The binder covered a largely hydrophobic surface on a Bacteroidales serine protease, formed by helices and neighbouring strands and loops, with charged residues around its rim. All structures and binding outcomes here were computed, and none was measured experimentally.

Target sequence: MRFFERVTIKTRIKRVMKNKCLWIVCVCTMLLSVSCVNKAEGDIEAETASGVVLVQNESFYEVELSNGVSLYFSGFDDNGELRGLATEKDSVDVTTSYGTGFFVSQEGEIVTNTHVVSNMVADKDVNKSVDKVLKALKMMLAAKYYELDGKLNQAEQYYLFANRSRSVSYEEFYRVKAVRDAIKAQRDEVGEYYNSIDRIRANDSEIKYHNRISIAYNNTHVKGPKDFVPCVVRKTDAEHDLAVIQLKSKVTPEDKYIFEVPEEDPLLTYSLMDKAAKEIRDDKNSRLFMTSFNLGPALAITKDGVRSQFNTGTISQRTGDRLMYSIPALPGSSGSPVVNHAGELVAVNYAGLNGTQSFNYGVRVKHLRNLLGK

Starting design, a 64-residue minibinder with two helices: RDKDDDKFFFKEIIKPYNDFQDILKDSDDDFDEEDVQKFFQDLLDDFLEMIDKAKERRRDRDDE

Folding the sequences together gives this model.
């Protein structure tokens, strides 16, 4: 009786241990299969595209001069000079610029770059351009002043002659005097405006950036800037060129993909898997995917509606703060989500090197987690 | 000059000046420095005439 109980207990323990090992192997196999399953390139695009939005920034500048007068302008020309100067806020033409963003919550929160939604012009550059305009005005006023001064000197000579001459009528004398007095009044008026402009100190100007942030949904129709959905800037991290904007509705539409922001950097999580996969699928482990609005509405506005572009590339360099890759990117791609072959977010695209088309940069996801307070 | 006088001067002079400069940047036409100077001096002459007319109307009302 005890022998059969001992054999039965040993067999049951061995069976229980075997079943735990089989269950652990099955769970690990399922986890490895899910973790190692590469999505088809078209499946990544189809799954994530609805979560990527065209970001619009409509902006203008205000400069309050040291005399308390405000001027407005649309931006800068290719020479760095003011463009679109206006004297009234409602008369200034806005500058429209574009980037890309993506949903990260159900509360309408969208990640993009700081430089897409913020002023990038230094106050000193604005002040320098204002000073050039003021100097040009002073030069014009000085030129008019000297012209009128020359005319006044001639009128003074005629006035002195008419005052001494016995053959000049009262009517002619007072006509000569009236002409002299009018020229003097005009010269003095020009001098007063010159002095007013000369007292303005361009370096004491207060510069204000005015903008409105809005988005267009991917795969929708828009007819113009008015059809864009309004947003508010919530958070910025200028050091890492990251920003969070939010729909004014504070609700992400239920048909939009929401990017998960990983707790750990997926590229660090793959370090051991990279060694194991090196011999089998080395090129797939380094592949990156990005949905973007390259060149803003120029490419995105189609007959079929707003359409993003989907591009791929490979990791070229890794540092603590950023990822360099070969993904093709043009202006307007700033703020695009960069995902791996599993669809996991690894970076936010923010810049390409000028003069190269082979190297672009993304901010590592850890900086996005820090901005979101996760 | 007070703030309102300066604001009026900017509206009548600085804005047309910058609009003309923006046209020059976008134009294929060659303008020499003398043509640009004539434009601005004519603009100032028109402004001074406007000021003189406004002063004359004020004197006429005050004399009544």
């Amino acid at each position: 009786m005890r022998f059969f109980e001992r054999v039965t207990i040993k067999t049951r323990i061995k069976r229980v241990m075997k079943n735990k090992c089989l269950w652990i192997v099955c769970v690990c196999t399922m986890l490895l299969s899910v973790s190692c399953v590469n999505k088809a390139e078209g499946d990544i695009e189809a799954e994530t595209a609805s979560g990527v939005v065209l970001v619009q920034n409509e902006s203008f500048y205000e400069v309050e001069l040291s005399n308390g007068v405000s001027l407005y302008f649309s931006g800068f020309d290719d020479n760095g000079e003011l463009r679109g100067l206006a004297t009234e806020k409602d008369s200034v033409d806005v500058t429209t610029s574009y980037g890309t963003g993506f949903f990260v919550s159900q509360e309408g929160e969208i990640v993009t770059n700081t430089h897409v939604v913020s002023n990038m012009v230094a106050d000193k550059d604005v002040n320098k351009s204002v000073d050039k305009v003021l100097k040009a005005l002073k030069m014009m006023l000085a030129a008019k002043y000297y012209e009128l001064d020359g005319k006044l000197n001639q009128a003074e000579q005629y006035y002195l002659f008419a005052n001494r001459s016995r053959s000049v009528s009262y009517e002619e004398f007072y006509r000569v005097k009236a002409v002299r007095d009018a020229i003097k009044a005009q010269r003095d008026e020009v001098g007063e405006y010159y002095n007013s402009i000369d007292r303005i100190r361009a370096n004491d100007s207060e510069i204000k950036y005015h903008n409105r942030i809005s988005i267009a949904y991917n795969n929708t129709h828009v007819k113009g800037p008015k059809d864009f959905v309004p947003c508010v800037v919530r958070k910025t991290d200028a050091e890492h060129d990251l920003a969070v904007i939010q729909l004014k509705s504070k609700v992400t539409p239920e048909d939009k993909y929401i990017f998960e922001v990983p707790e750990e950097d997926p590229l660090l999580t793959y370090s051991l898997m990279d060694k194991a996969a090196k011999e089998i699928r080395d090129d797939k482990n380094s592949r990156l995917f990005m949905t973007s609005f390259n060149l803003g509405p120029a490419l995105a506005i189609t007959k079929d509606g707003v359409r993003s572009q989907f591009n791929t590339g490979t990791i070229s360099q890794r540092t603590g703060d950023r990822l360099m890759y070969s993904i093709p990117a043009l202006p307007g791609s700033s703020g695009s989500p960069v995902v791996n072959h599993a669809g996991e977010l690894v970076a936010v695209n923010y810049a390409g090197l000028n003069g190269t088309q082979s190297f672009n940069y993304g901010v590592r996801v850890k900086h996005l987690r820090n901005l979101l307070g996760k | 000059r007070d703030k309102d006088d300066d604001k009026f001067f900017f509206k009548e002079i600085i804005k047309p000046y910058n609009d003309f400069q923006d046209i020059l940047k976008d134009s294929d036409d060659d303008f020499d420095e003398e043509d640009v100077q004539k434009f601005f001096q004519d603009l100032l002459d028109d402004f001074l005439e406007m000021i003189d007319k406004a002063k004359e109307r004020r004197r006429d009302r005050d004399d009544e």

Each mutant was made from the running best, initially this design, and compared with it.

## Mutant 1: K3M and D6E

Predicted binding by the K3M/D6E mutant fell far below that of the running best. Early in helix 1, K3 had hydrogen-bonded to the target's G68 backbone and leaned on G68 and V69, whereas methionine touched only N67. E6 kept the aspartate's hydrogen bond to target N67. Losing a polar anchor may have contributed, though the edits cannot be separated.

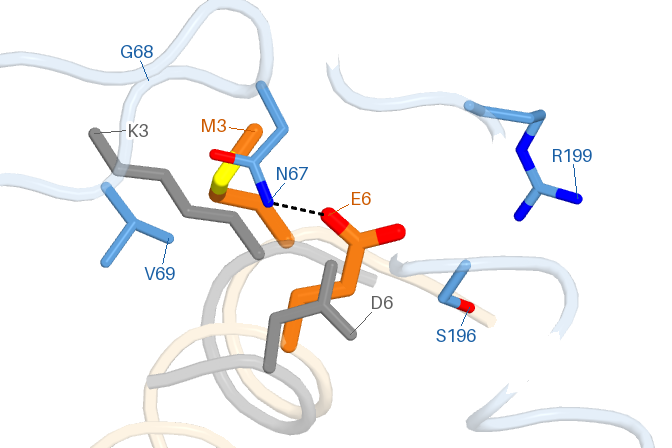
K3M and D6E beside target N67, G68 and V69, with old side chains gray, new ones orange and target residues blue. Each close-up shows one of several predicted models, with close polar atoms joined by dashes; the discussion ignores those that don't recur across predictions.

## Mutant 2: D22N and F47A

With D22N and F47A, the interaction was expected to weaken sharply. D22, in helix 1, had no lasting partner, while F47, in helix 2, rested against target Y193. The mutant could not be placed reliably, and removing the aromatic ring seemed the likelier cause.

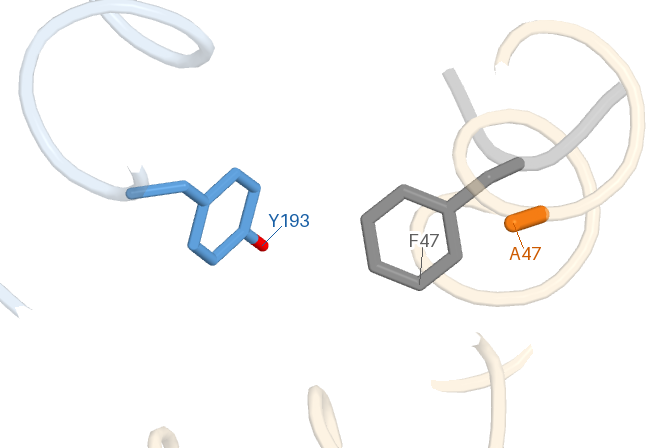
F47A beside target Y193.

## Mutant 3: R1Y and Y17F

Carrying R1Y and Y17F, the binder lost predicted affinity. Tyrosine at the N-terminus reduced a salt bridge with target E189 to a hydrogen bond and let go of S196. In helix 1, Y17 had lain against target A136 and M140, but phenylalanine, lacking only the hydroxyl, held neither. Either loss could have mattered.

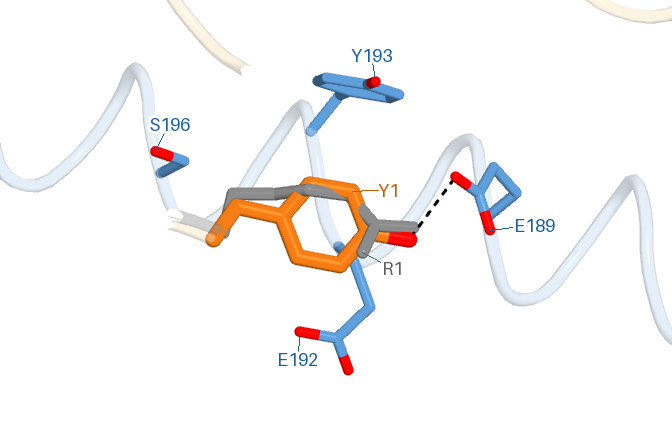
R1Y near target E189, E192, Y193 and S196.

## Mutant 4: K3Q and L48Q

The K3Q/L48Q mutant trailed the running best in modelled binding. Q3 retained the hydrogen bond to the target's G68 backbone but lost V69. In helix 2, L48 had sat against target E189 and V190; glutamine instead hydrogen-bonded to K144, perhaps a poor exchange for nonpolar packing.

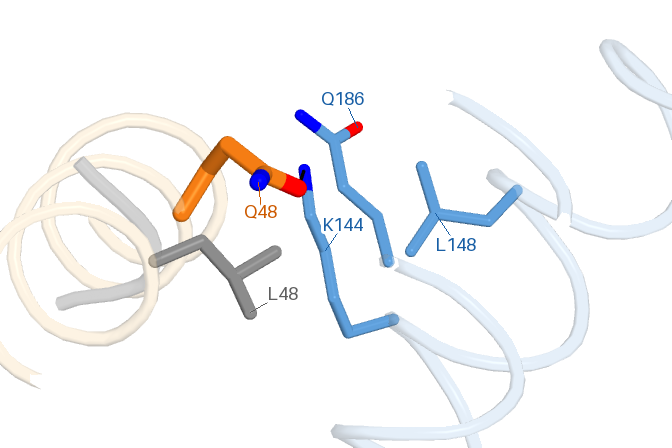
L48Q near target K144, L148 and Q186, with the old binder laid onto the new pose.

## Mutant 5: K11R and L48Q

When K11R and L48Q were applied, computed binding weakened. In helix 1, K11 had only grazed target T87, while arginine settled against it and formed a salt bridge with E88. Q48 hydrogen-bonded to target K144 and Q186, again abandoning V190. Two setbacks sharing L48Q suggested, without proving, that this position preferred a nonpolar residue.

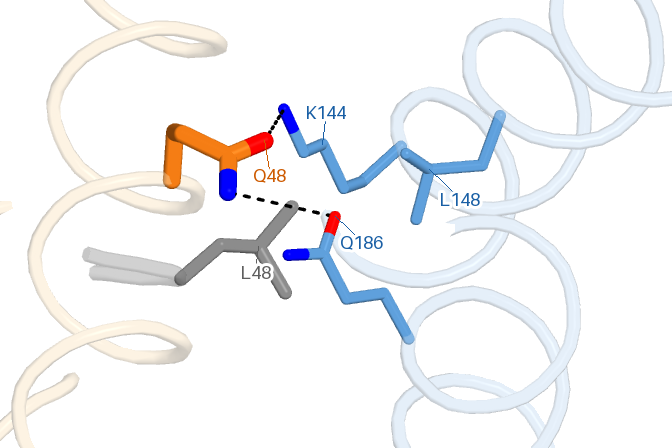
L48Q beside target K144, L148 and Q186, the old binder superposed on the new pose.

## Mutant 6: F40T and F47A

With F40T and F47A, predicted affinity fell steeply. These helix 2 phenylalanines had covered target M140 and Y193, respectively, and without them no dependable complex emerged. Small side chains probably could not replace the broad nonpolar faces of the rings.

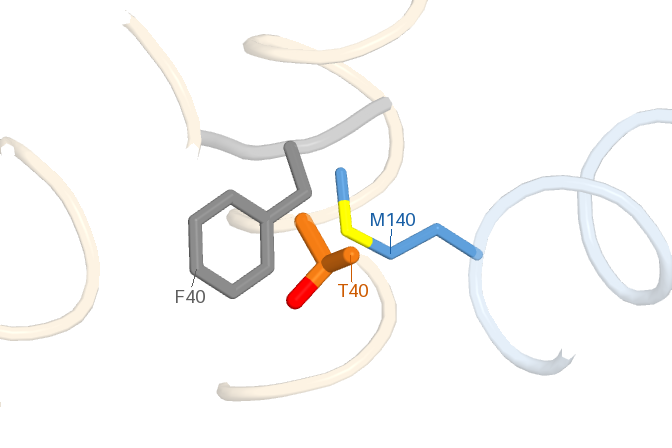
F40T beside target M140.

## Mutant 7: K3Q and I13L

Modelled binding by the K3Q/I13L mutant surpassed that of the running best. In helix 1, I13 had merely brushed target L137 and M140, whereas leucine nestled against L137 and L141. Branching farther from the backbone may have improved its reach, and leucine also suits a helix. Q3 had no persistent partner, but the binder shifted, and R1 exchanged target E189 for E192, so neither edit could take sole credit. Both were carried forward.

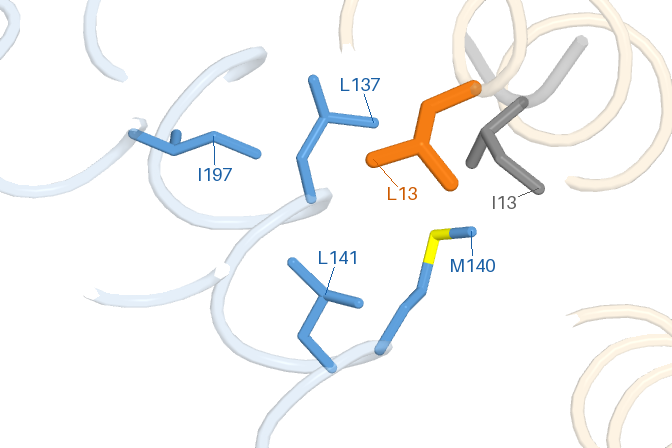
I13L among target L137, M140, L141 and I197.

## Mutant 8: R1L and Q41S

R1L and Q41S together were expected to loosen the interaction. L1 stayed against target E192 and Y193 but could not form arginine's salt bridge with E192, a loss that perhaps outweighed relief from the like charge of target R199. In helix 2, S41 kept glutamine's hydrogen bond to target E147 and added K144.

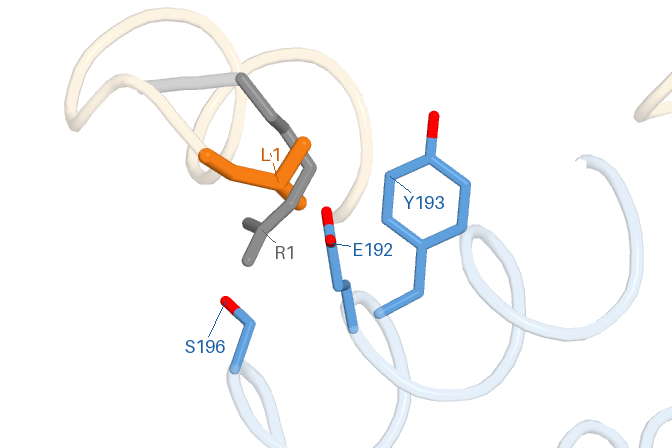
R1L beside target E192, Y193 and S196.

## Mutant 9: K7Q and P16A

With K7Q and P16A, the binder's predicted affinity rose. Q7 preserved lysine's contact with target V69 and added a hydrogen bond to the N67 backbone, which binder Q3 now also engaged. P16 had scarcely reached target M140, and alanine made no lasting contact, but replacing proline may have steadied helix 1 by restoring a backbone hydrogen bond donor. Either edit could have helped, and this mutant became the running best.

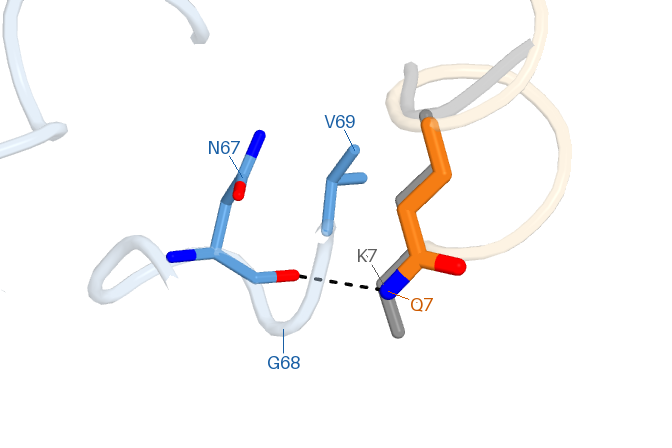
K7Q beside target N67, G68 and V69.

## Mutant 10: L44V and K55R

The L44V/K55R mutant lagged far behind the running best in computed binding. In helix 2, valine retained leucine's contacts with target A143 and K144 but lost M140, while R55 preserved lysine's salt bridge with E189. That pointed tentatively to valine, which is shorter and less comfortable in helices.

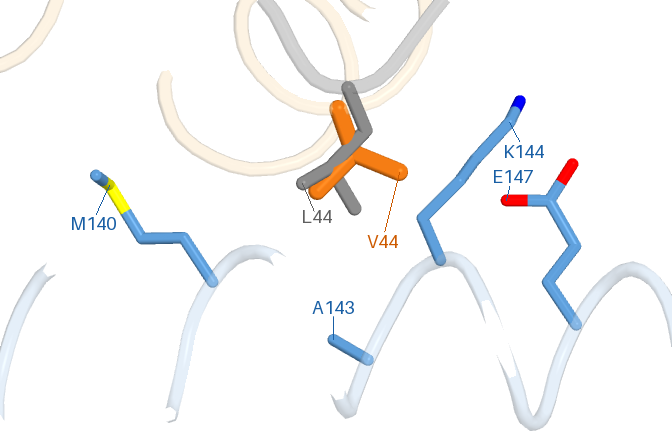
L44V near target M140, A143, K144 and E147.

## Mutant 11: F9P and L48I

When F9P and L48I were introduced, predicted binding weakened greatly. F9 had spanned target L141 and Y193; proline kept only Y193 and may have distorted helix 1, as neighbouring binder F8 moved onto the target. Leucine 48, by now against target K144 and Q186, gave way to an isoleucine touching V190 instead. Proline was the stronger suspect.

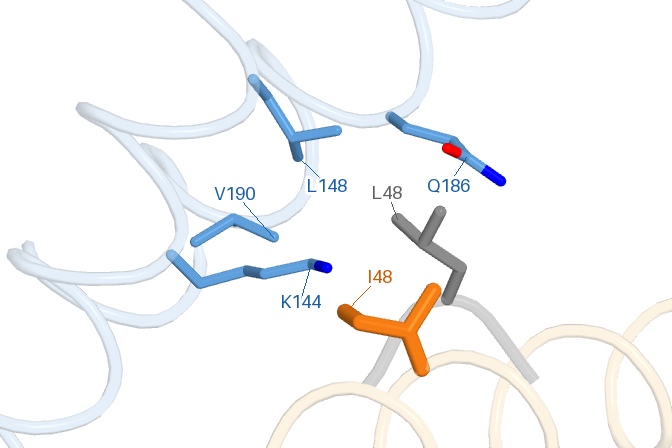
L48I near target K144, L148, Q186 and V190.

## Mutant 12: Q41S and D52R

Carrying Q41S and D52R, the binder lost much of its modelled affinity. S41 again added hydrogen bonding with target K144 to that with E147, and neither residue at position 52 in helix 2 held the target. Binder L43 lost target M140 and Q3 lost N67, but the contacts at the edited sites did not explain the drop.

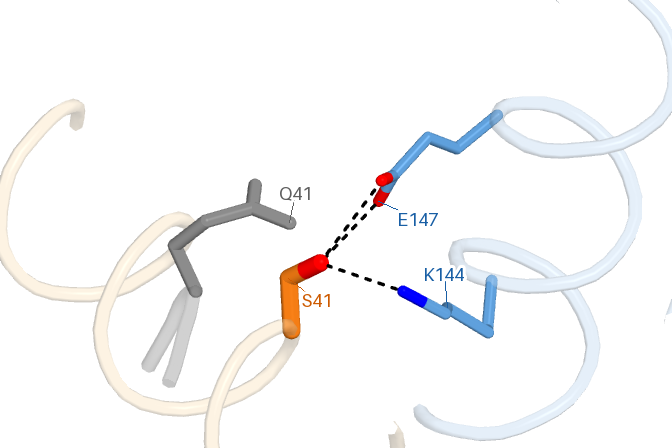
Q41S beside target K144 and E147.

## Mutant 13: I14F and A54N

Predicted binding by the I14F/A54N mutant was far poorer than that of the running best. In helix 1, I14 had fitted among target L71, L85, T87 and L137. Phenylalanine reached L65 and V133 but left L85 and T87, suggesting a shape mismatch. In helix 2, N54 gave up alanine's glancing contact with target Y193.

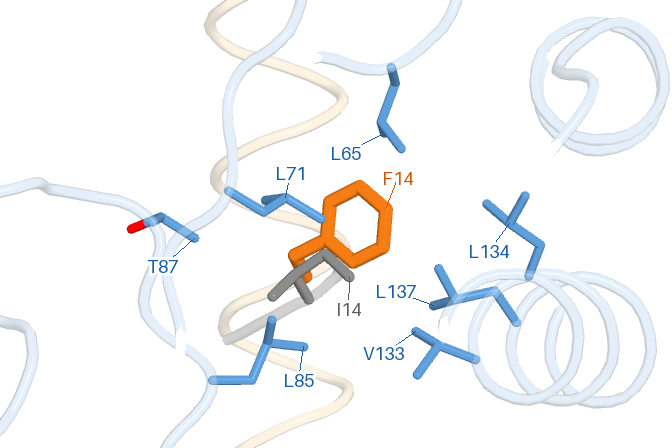
I14F among target L65, L71, L85, T87, V133 and L137.

## Mutant 14: F40T and Q41S

With F40T and Q41S, the interaction was expected to weaken markedly. Threonine retained target M140 but lost the ring's contact with A143, and S41 again hydrogen-bonded to K144 and E147. Binder L43 also left target M140, so thinner coverage of this helix plausibly contributed.

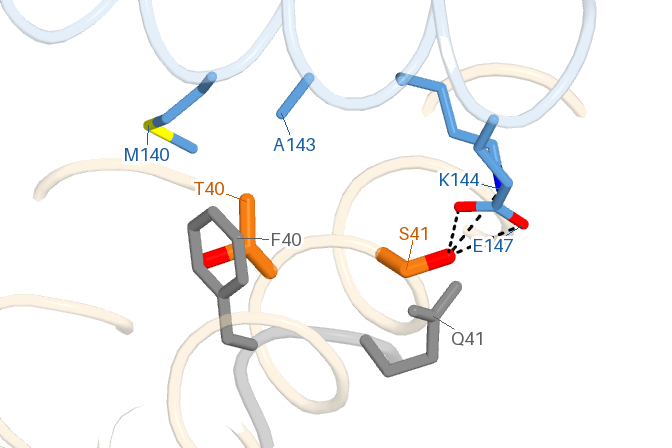
F40T and Q41S beside target M140, A143, K144 and E147.

## Mutant 15: N18I and K55R

Given N18I and K55R, the binder's computed affinity dropped sharply. In helix 1, N18 had hydrogen-bonded to the target's L85 backbone; isoleucine rested against L85 and A86, possibly leaving that backbone group unsatisfied. R55 kept the salt bridge with target E189 and added a hydrogen bond to Y193, yet both mutants containing it fared badly, so it could not be cleared.

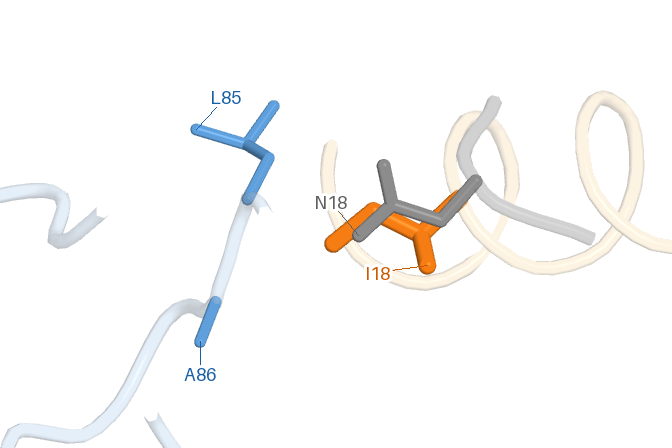
N18I beside target L85 and A86.

## Mutant 16: F9N and I14T

The F9N/I14T mutant fell well short of the running best in predicted binding, and its placement was uncertain. F9 had covered target L141 and Y193, and I14 the patch around L71, L85 and L137. Smaller polar residues probably served these greasy surfaces poorly.

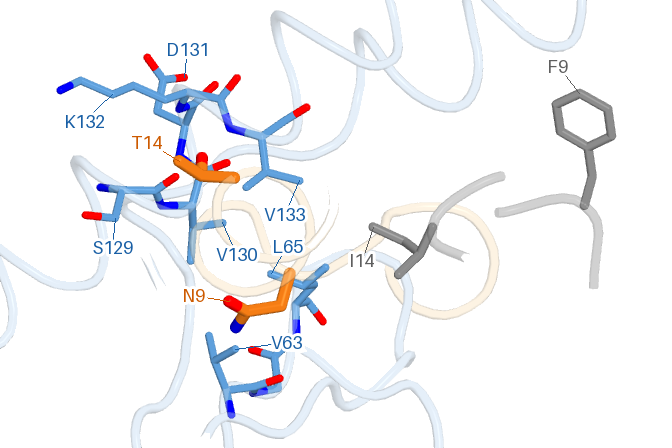
I14T and F9N laid onto the earlier design's pose, with target V63 to L65 and S129 to V133 drawn.

## The resulting design

The best design was mutant 9, carrying K3Q, K7Q, I13L and P16A. Its predicted binding was far better than at the start, with a confidently modelled interface.

Final sequence: RDQDDDQFFFKELIKAYNDFQDILKDSDDDFDEEDVQKFFQDLLDDFLEMIDKAKERRRDRDDE

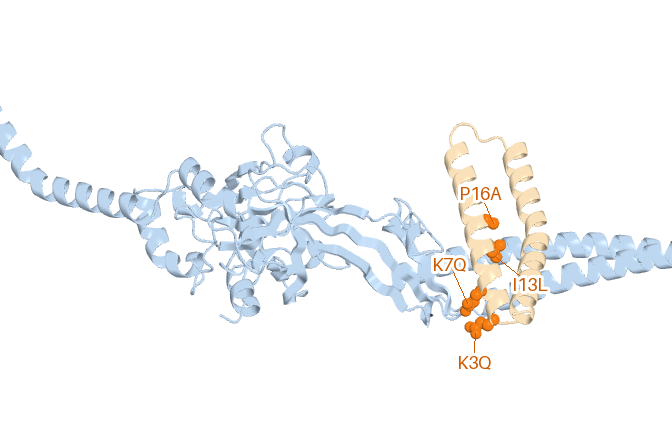
The final complex, with the target pale blue, the binder pale orange and side chains that differ from the start as orange spheres.

With every edit tested in a pair, individual preferences remained inferences. The predictions favored a hydrophobic centre: binder F9 and L13 against target L141, and I14 beside L71 and L85. The unedited F10 lay among target L65, V69, L137 and I200. Binder Y17, F40, L44 and F47 covered target M140, with leucine preferred at binder position 48.

At the rim, the predictions favored polar partners: binder Q3 and Q7 for the target's N67 backbone, N18 for the L85 backbone, Q41 for E147, and positively charged R1 and K55 for E192 and E189. They argued against proline in helix 1, shrinking the central side chains or making them polar, enlarging position 14, and giving up nonpolar packing for extra hydrogen bonds.